# Mutations at the interface of a minibinder with Streptomyces holo-[acyl-carrier-protein] synthase

The site on Streptomyces holo-[acyl-carrier-protein] synthase posed a problem of mixed chemistry. A helix and neighboring strands presented leucines and valines bordered by charged groups, so an 82-residue minibinder had to cover a nonpolar surface while accommodating its polar rim. All structures and outcomes described here were model predictions, and none was tested by experiment.

Target sequence: MSAAEALTALERAVAPLTPLTPGTPQPSGPSQPSPAAGLGVDVVDVARLRAAVVRRGDALAARLLTPVERELCWGRSARYRLLCLAGRVAAKEAVRKTLGGYGEGLGWQDVEIGRGSQGEPVPHLSERAERAFRGAGFTRLRLSISHESEVAVAIAVAD

Starting binder sequence: MSKKKEVVVYLEVEDDTLTIIIKGGNLVLEMSIKVGDDKDKLKKKLKKKKIIKKDSKDYSPEVILEYFREALRELKKIVEEE

This is the structural model for those sequences.
């Protein structure tokens, strides 16, 4: 993974998240978990993920993806499957990071990345992830995923 | 009255890793990427770089992301230098 690829992918992922729709920053107020950050970023090295996929096959996909996500990703070319998986791994990690301590214990199946009418990623949370999200004081979750060659990145904003 | 909202952008290359940290209020965005062949260029230009934004409007995620975007543009210029 080169720095140029990662930086390009990150810059691309930020662009749709910075329209001037002012969110009122929610004061964090968890009395027990670490403060929720409201912002998460993750970068996935596609080459490392490819090696894991070659070794573990469908079992890895079943662990990392929901059934809906596997239908979105796995009925296509090997290259498409890999990028689809990498973007969703990055997105799930970015979403978990928005929650800080409220996100402890959430797993891969608790965040599902669907596809909207324009092909955009649409996050869906399990019941327990939704409880954590609202417990952190959030009402809106936005997500951006970008790819560049051998890098997938995701940025999530919760407010 | 003076603006009092500070956002700190920290860019550092240590070993093979570029770290970006942006702090504002209670919000912290932190990430690290492996930089491989670009590390010497980045180390030369960035070692221990710290940027203070003293006129930040607020600590909203949108504002923090704009500072992140600025940092990314600067890093790309360095990586793309001759």
């Amino acid at each position: 993974m080169s720095a140029a690829e990662a930086l390009t992918a990150l810059e691309r992922a930020v662009a749709p998240l910075t329209p001037l729709t002012p969110g009122t920053p929610q004061p964090s107020g968890p009395s027990q978990p670490s403060p929720a950050a409201g912002l998460g970023v993750d970068v996935v090295d596609v080459a490392r993920l490819r090696a894991a996929v070659v070794r573990r096959g469908d079992a890895l996909a079943a662990r990392l993806l929901t059934p809906v996500e596997r239908e979105l990703c796995w009925g296509r070319s090997a290259r498409y499957r890999l990028l689809c998986l990498a973007g969703r791994v990055a997105a799930k990690e970015a979403v978990r990071k928005t929650l800080g301590g409220y996100g402890e214990g959430l797993g891969w199946q608790d965040v599902e990345i669907g596809r909207g009418s324009q092909g955009e990623p649409v996050p869906h949370l399990s019941e327990r992830a939704e409880r954590a999200f609202r417990g952190a004081g959030f009402t809106r979750l936005r997500l951006s995923i970008s790819h560049e060659s051998e890098v997938a990145v995701a940025i999530a904003v919760a407010d | 009255m003076s603006k009092k909202k500070e956002v700190v952008v920290y860019l550092e290359v240590e070993d093979d890793t570029l770290t970006i940290i942006i702090k504002g209020g209670n919000l912290v965005l932190e990430m690290s990427i492996k930089v491989g062949d670009d590390k010497d260029k980045l180390k030369k230009k960035l070692k221990k770089k710290k940027i203070i934004k003293k006129d930040s409007k607020d600590y909203s995620p949108e504002v923090i992301l704009e500072y992140f975007r600025e940092a990314l543009r600067e890093l790309k210029k360095i990586v793309e230098e001759e």

The binder met the target mainly through its third strand and second helix. Each trial introduced mutations into the best design so far and was compared with it. Residues belong to the binder unless assigned to the target.

## L27I + M31V + K76R

On the third strand, L27 grazed target A37 and L39, and M31 packed against target L10, V41 and V43. On the second helix, K76 touched target L7 and formed a salt bridge with target E11. These mutations seemed inconsequential for predicted binding, and the starting design was kept. I27 settled against target A37, V31 retained only target V41, and R76 preserved the lysine's contacts while adding a hydrogen bond to target T8. Gains and losses may have cancelled.

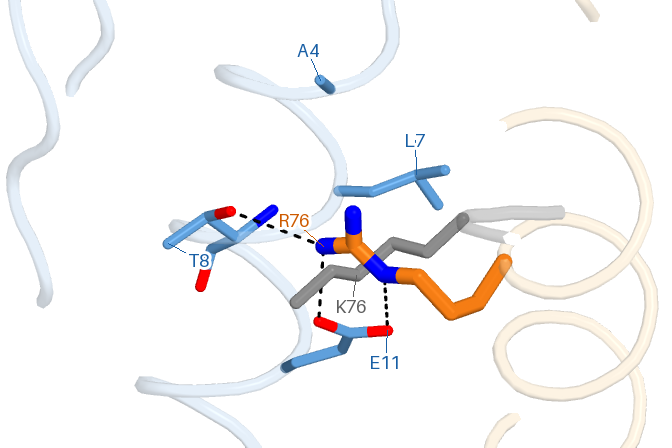
K76R beside target L7, T8 and E11, with the old side chain in gray, the new one in orange and target residues in blue. These views use one predicted model apiece and draw its polar contacts as dashes; a bond that most other predictions lack is treated as absent in the text.

## S60N + E62A + K76E

Loop residue S60 brushed target G23, while helical E62 and K76 formed salt bridges with target R142 and E11, respectively. The computed binding outlook was strongly negative. No reliable pose emerged, plausibly because the mutations removed both pairings and placed an acid near target E11.

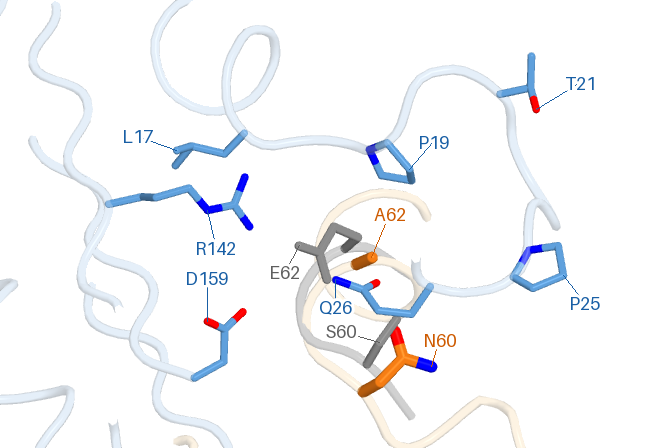
E62A and S60N with target P25, Q26, R142 and D159.

## L18K + L29M + L75M

L29, on the third strand, rested on target L39, while L18 on the second strand and L75 on the second helix skimmed target L7. Of the two designs, the existing one was by far the better predicted binder. The variant could not be placed confidently. A lysine among nonpolar groups may have been costly, but its effect was not isolated.

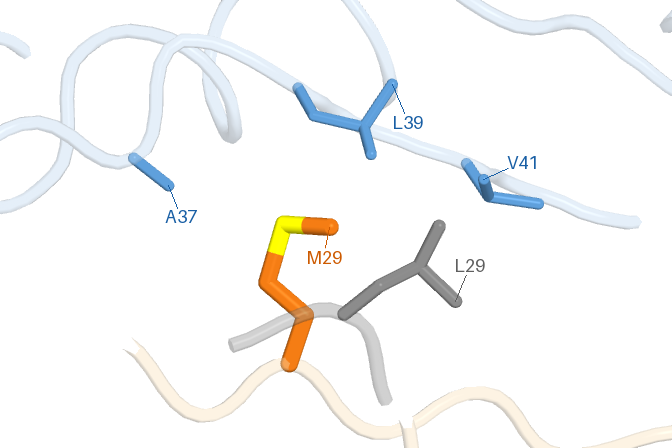
L29M near target A37, L39 and V41, with the variant overlaid on the earlier design's pose.

## I33T + K76E + V79T

Strand residue I33 packed against target A6 and V43, K76 paired with target E11, and helical V79 touched target A4. The combination appeared highly unfavorable to modelled binding. Its position on the target was uncertain, and added polarity, charge reversal or both could have been responsible.

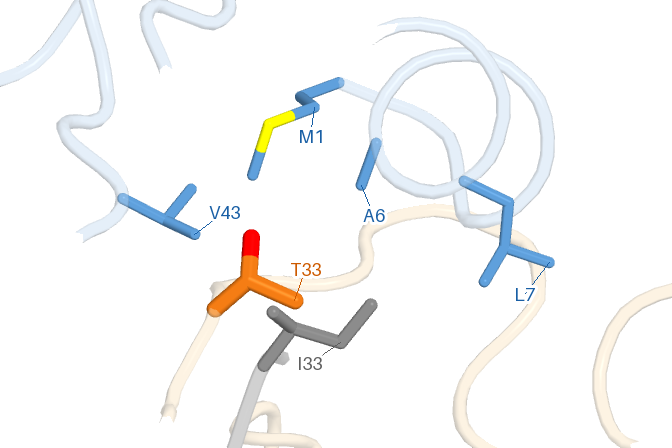
I33T with target A6, L7 and V43.

## K34D

K34, on the third strand, made only glancing contact with target M1. The predicted outlook for the aspartate was strongly positive, and this variant became the best design so far. D34 formed a salt bridge with target R48, and neighboring I33 gained contact with target L7. Replacing a positive charge with a negative one near an arginine probably explained the improvement.

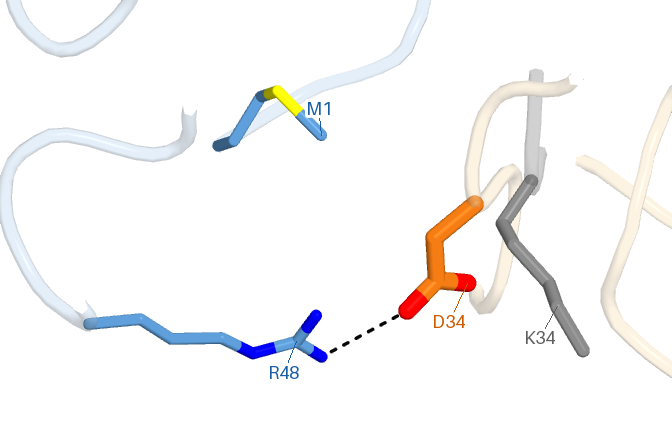
K34D with target M1 and R48.

## L65A

L65, on the second helix, packed against target L17 and L39. Between the leucine and alanine forms, the model favored leucine by a wide margin. The variant had no dependable pose, suggesting that a methyl group could not fill the space between the target's helix and strand.

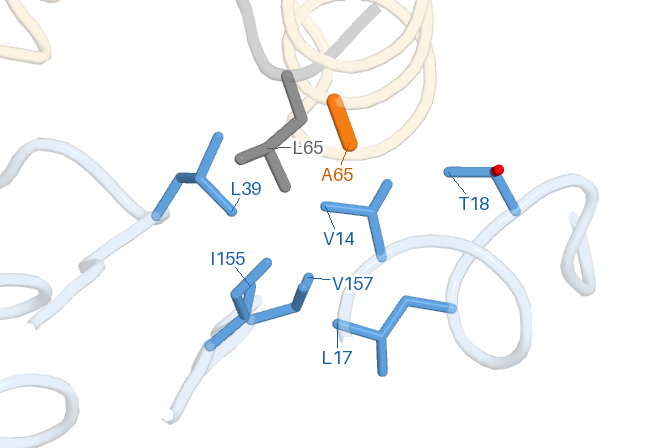
L65A among target V14, L17, T18 and L39.

## L75S

Helical L75 now lay against target L7. Serine here seemed very unfavorable to predicted binding. S75 still touched that leucine, and L18 joined it, but I33 lost its contact there. A small hydroxyl side chain probably covered this nonpolar patch poorly.

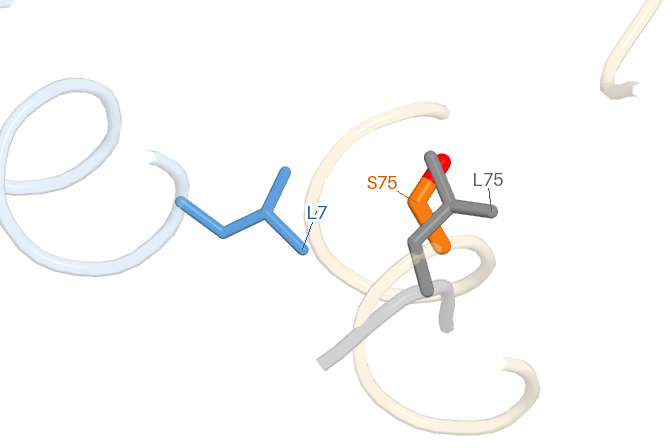
L75S beside target L7.

## I64L + R73H + L75F

Along the second helix, I64 touched target L39, R73 grazed target E11, and L75 met target L7. The computed outlook was negative. L64 and F75 kept their partners and H73 formed a hydrogen bond with target E11, but the pose shifted, separating L65 from target L17 and I33 from target L7. The bulkier phenylalanine may have contributed to this displacement.

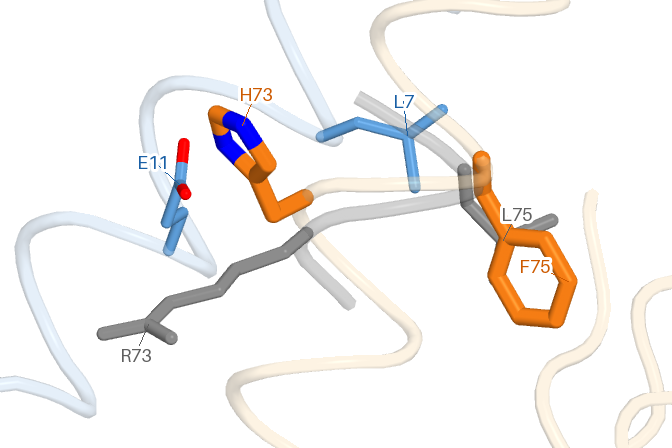
R73H and L75F with target L7 and E11.

## M31Y

M31 packed against target L10 and V41. Of the two designs, the one retaining methionine was expected to bind far better. Y31 kept these contacts and reached target V43, which I33 ceased to touch. The rigid, polar-tipped ring may have fitted poorly despite its greater reach.

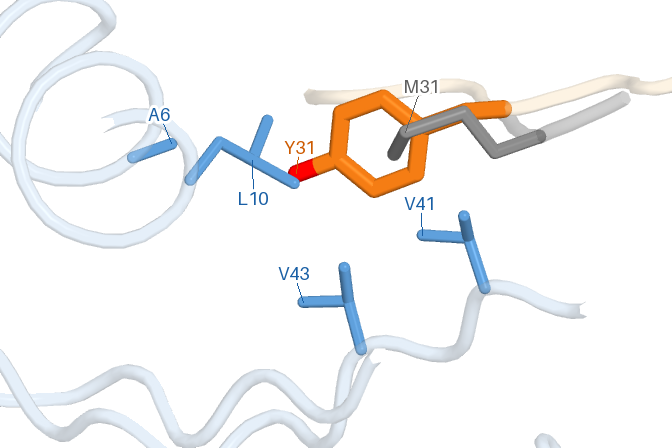
M31Y among target A6, L10, V41 and V43.

## L27I + E30D + M31V

On the third strand, L27 covered target A37, G38 and L39, E30 grazed target V41, and M31 met target L10 and V41. These mutations appeared favorable to predicted binding and were carried forward alongside K34D. I27 packed against target A37 and L39, V31 against target V41, and D30 remained peripheral. I33 moved onto target L10 and P61 gained target L39, although D34 now lay near the like charge of target D45.

Isoleucine and valine favor strand conformations, which may have helped. However, L27I + M31V had brought no gain alongside K76R in the starting design, so no single mutation could be credited.

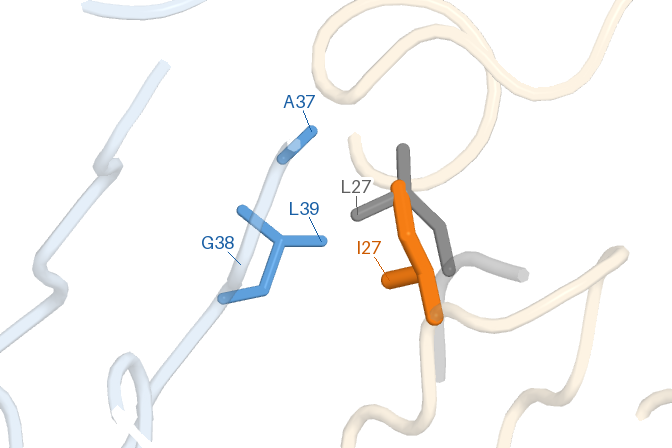
L27I with target A37, G38 and L39.

## I64M + E66D + R69K

On the second helix, I64 touched target L39, E66 touched target T18, and R69 packed against target V14 while hydrogen bonding to target T18. The modelled binding outlook was negative. M64 and K69 kept the nonpolar contacts, but neither D66 nor K69 held target T18, and E62 lost its salt bridge. The shorter polar side chains may have lacked the necessary reach.

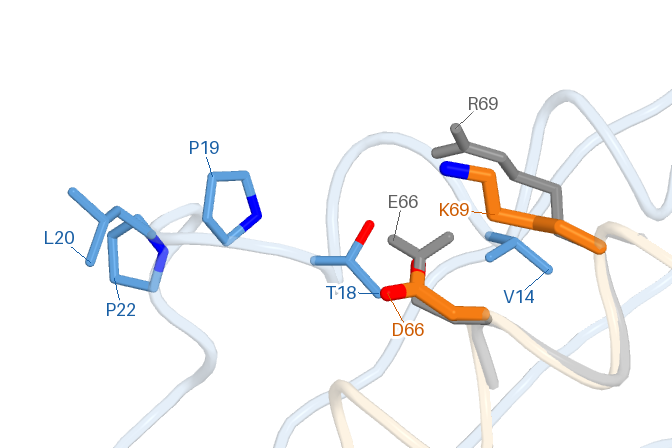
R69K and E66D near target V14 and T18.

## L65A

In the current design, L65 contacted target L17, T18 and L39. The leucine form was again much the better predicted binder. A65 only skimmed the surface, and I27 and P61 both lost target L39. This suggested that the leucine also supported the packing around it.

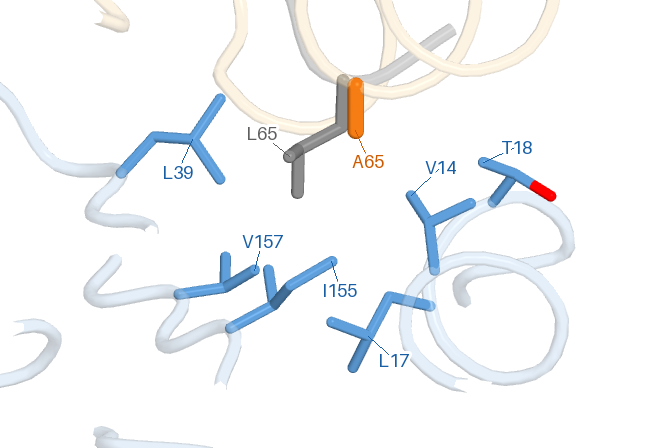
L65A with target L17, T18 and L39.

## D38S + E62L + F68Y

D38, on the first helix, touched target A3, E62 paired with target R142, and F68, on the second helix, covered target L10, V14 and V41. The set seemed highly unfavorable to computed binding. S38 made little contact, L62 touched the arginine without complementing its charge, and Y68 retained only target V14. Either the lost salt bridge or the reduced packing could have mattered.

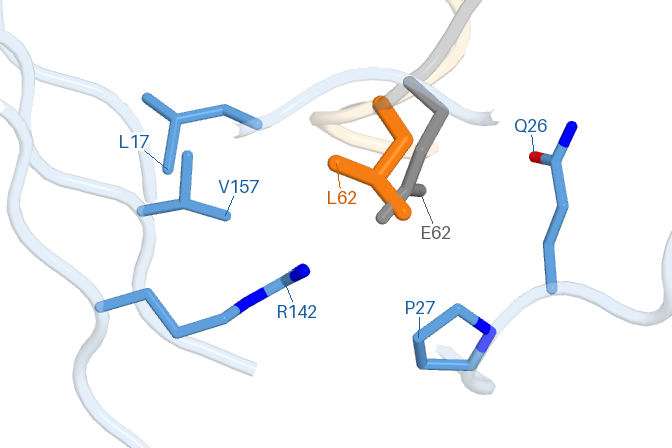
E62L near target L17, R142 and V157.

## P61K + E66Q + L72K

On the second helix, P61 packed against target A37, L39 and V157, E66 against target T18, and L72 against target L10 and E11. The predicted outlook was strongly negative. K61 gained a salt bridge with target D159 and a hydrogen bond to the backbone of target A158, but E62 lost target R142. Q66 had no stable partner, and K72 lay against target L7 and L10. The new polar bonds apparently did not offset disrupted packing and a charge among leucines.

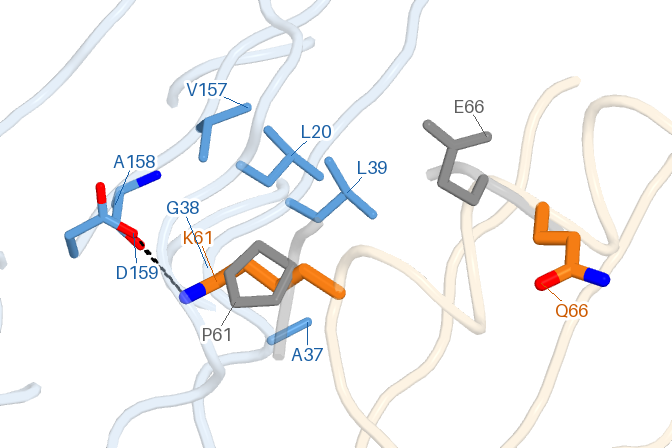
P61K and E66Q near target L39, V157, A158 and D159.

## I33Q

I33 rested on target L10. Of the two forms, isoleucine was predicted to give far better binding. Q33 touched target M1 and V43 instead, and K76 lost a hydrogen bond to target T8. An amide probably suited this nonpolar surface poorly, consistent with the earlier combination containing I33T.

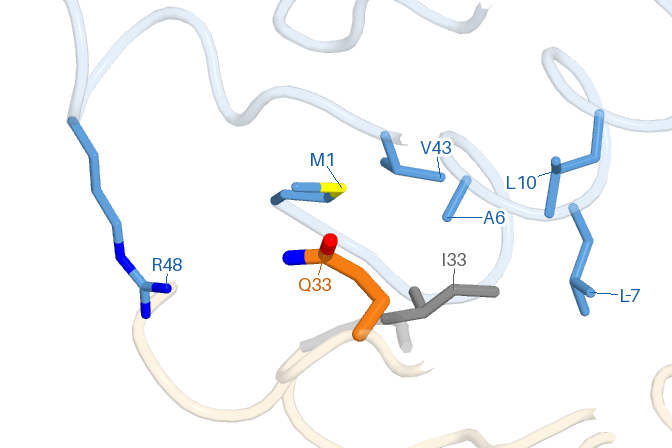
I33Q among target M1, L7, L10 and V43.

## I27W + V35F + F68E

I27 contacted target A37 and L39, loop residue V35 touched target A3, and F68 covered target L10, V14 and V41. Together, the mutations appeared very unfavorable to modelled binding. No trustworthy pose was found. A carboxylate in the hydrophobic center and crowding by the new rings were both plausible causes.

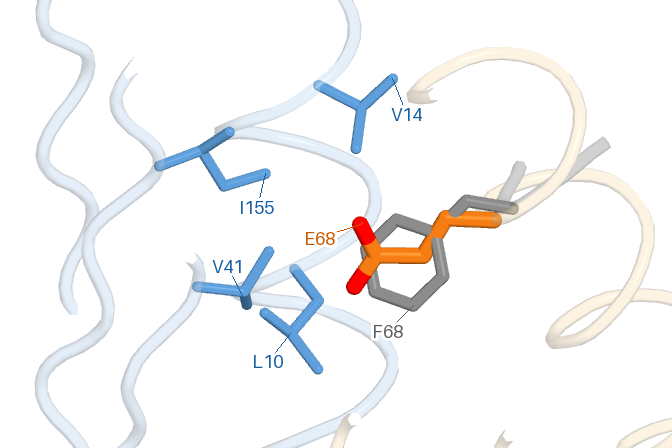
F68E near target L10, V14 and V41, with the variant overlaid on the earlier design's pose.

## R73K

R73 lay at the rim, scarcely touching target E11. The computed outlook was neutral, and arginine was retained. K73 was equally peripheral, so exchanging one positive side chain for another probably changed little.

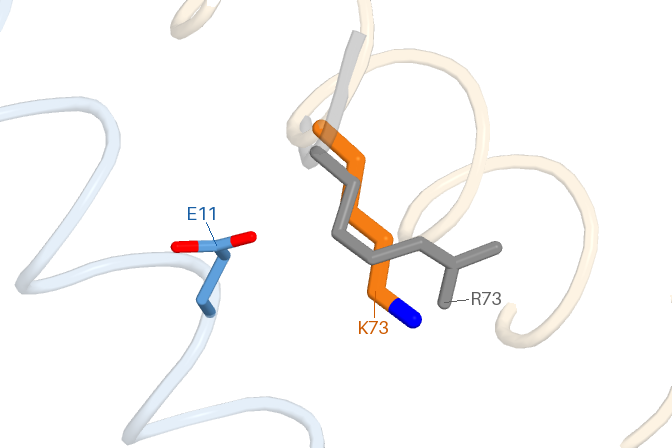
R73K beside target E11.

## The final design and the preferences of the target

The best design overall carried L27I + E30D + M31V + K34D. It was predicted to bind far better than the starting design, with a confidently modelled interface.

Final binder sequence: MSKKKEVVVYLEVEDDTLTIIIKGGNIVLDVSIDVGDDKDKLKKKLKKKKIIKKDSKDYSPEVILEYFREALRELKKIVEEE

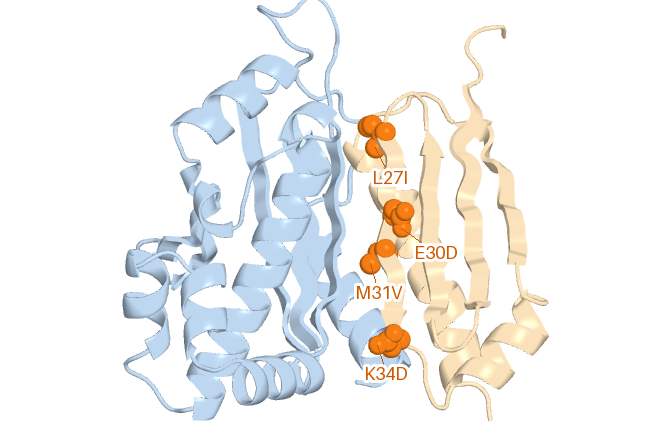
The final complex, with the target in pale blue, the binder in pale orange and side chains differing from the start as orange spheres.

The predictions favored continuous nonpolar cover over target L7, L10, V14, L17, L39 and V41. Single mutations supported leucine at binder positions 65 and 75, isoleucine at 33, and avoidance of tyrosine at 31, where methionine or valine was accommodated. I27, L29, P61, I64, F68 and L72 completed this surface, although they were tested only in combinations.

At the rim, the clearest predicted preference was for aspartate at 34, facing target R48. Combined mutations also argued, less directly, for keeping E62 opposite target R142, R69 within reach of target T18, and a positive residue at 76 beside target E11. Position 73 accepted arginine or lysine. Overall, the predictions disfavored shrinking the anchoring leucines, placing polar groups on the hydrophobic surface, and gaining new contacts at the expense of established packing.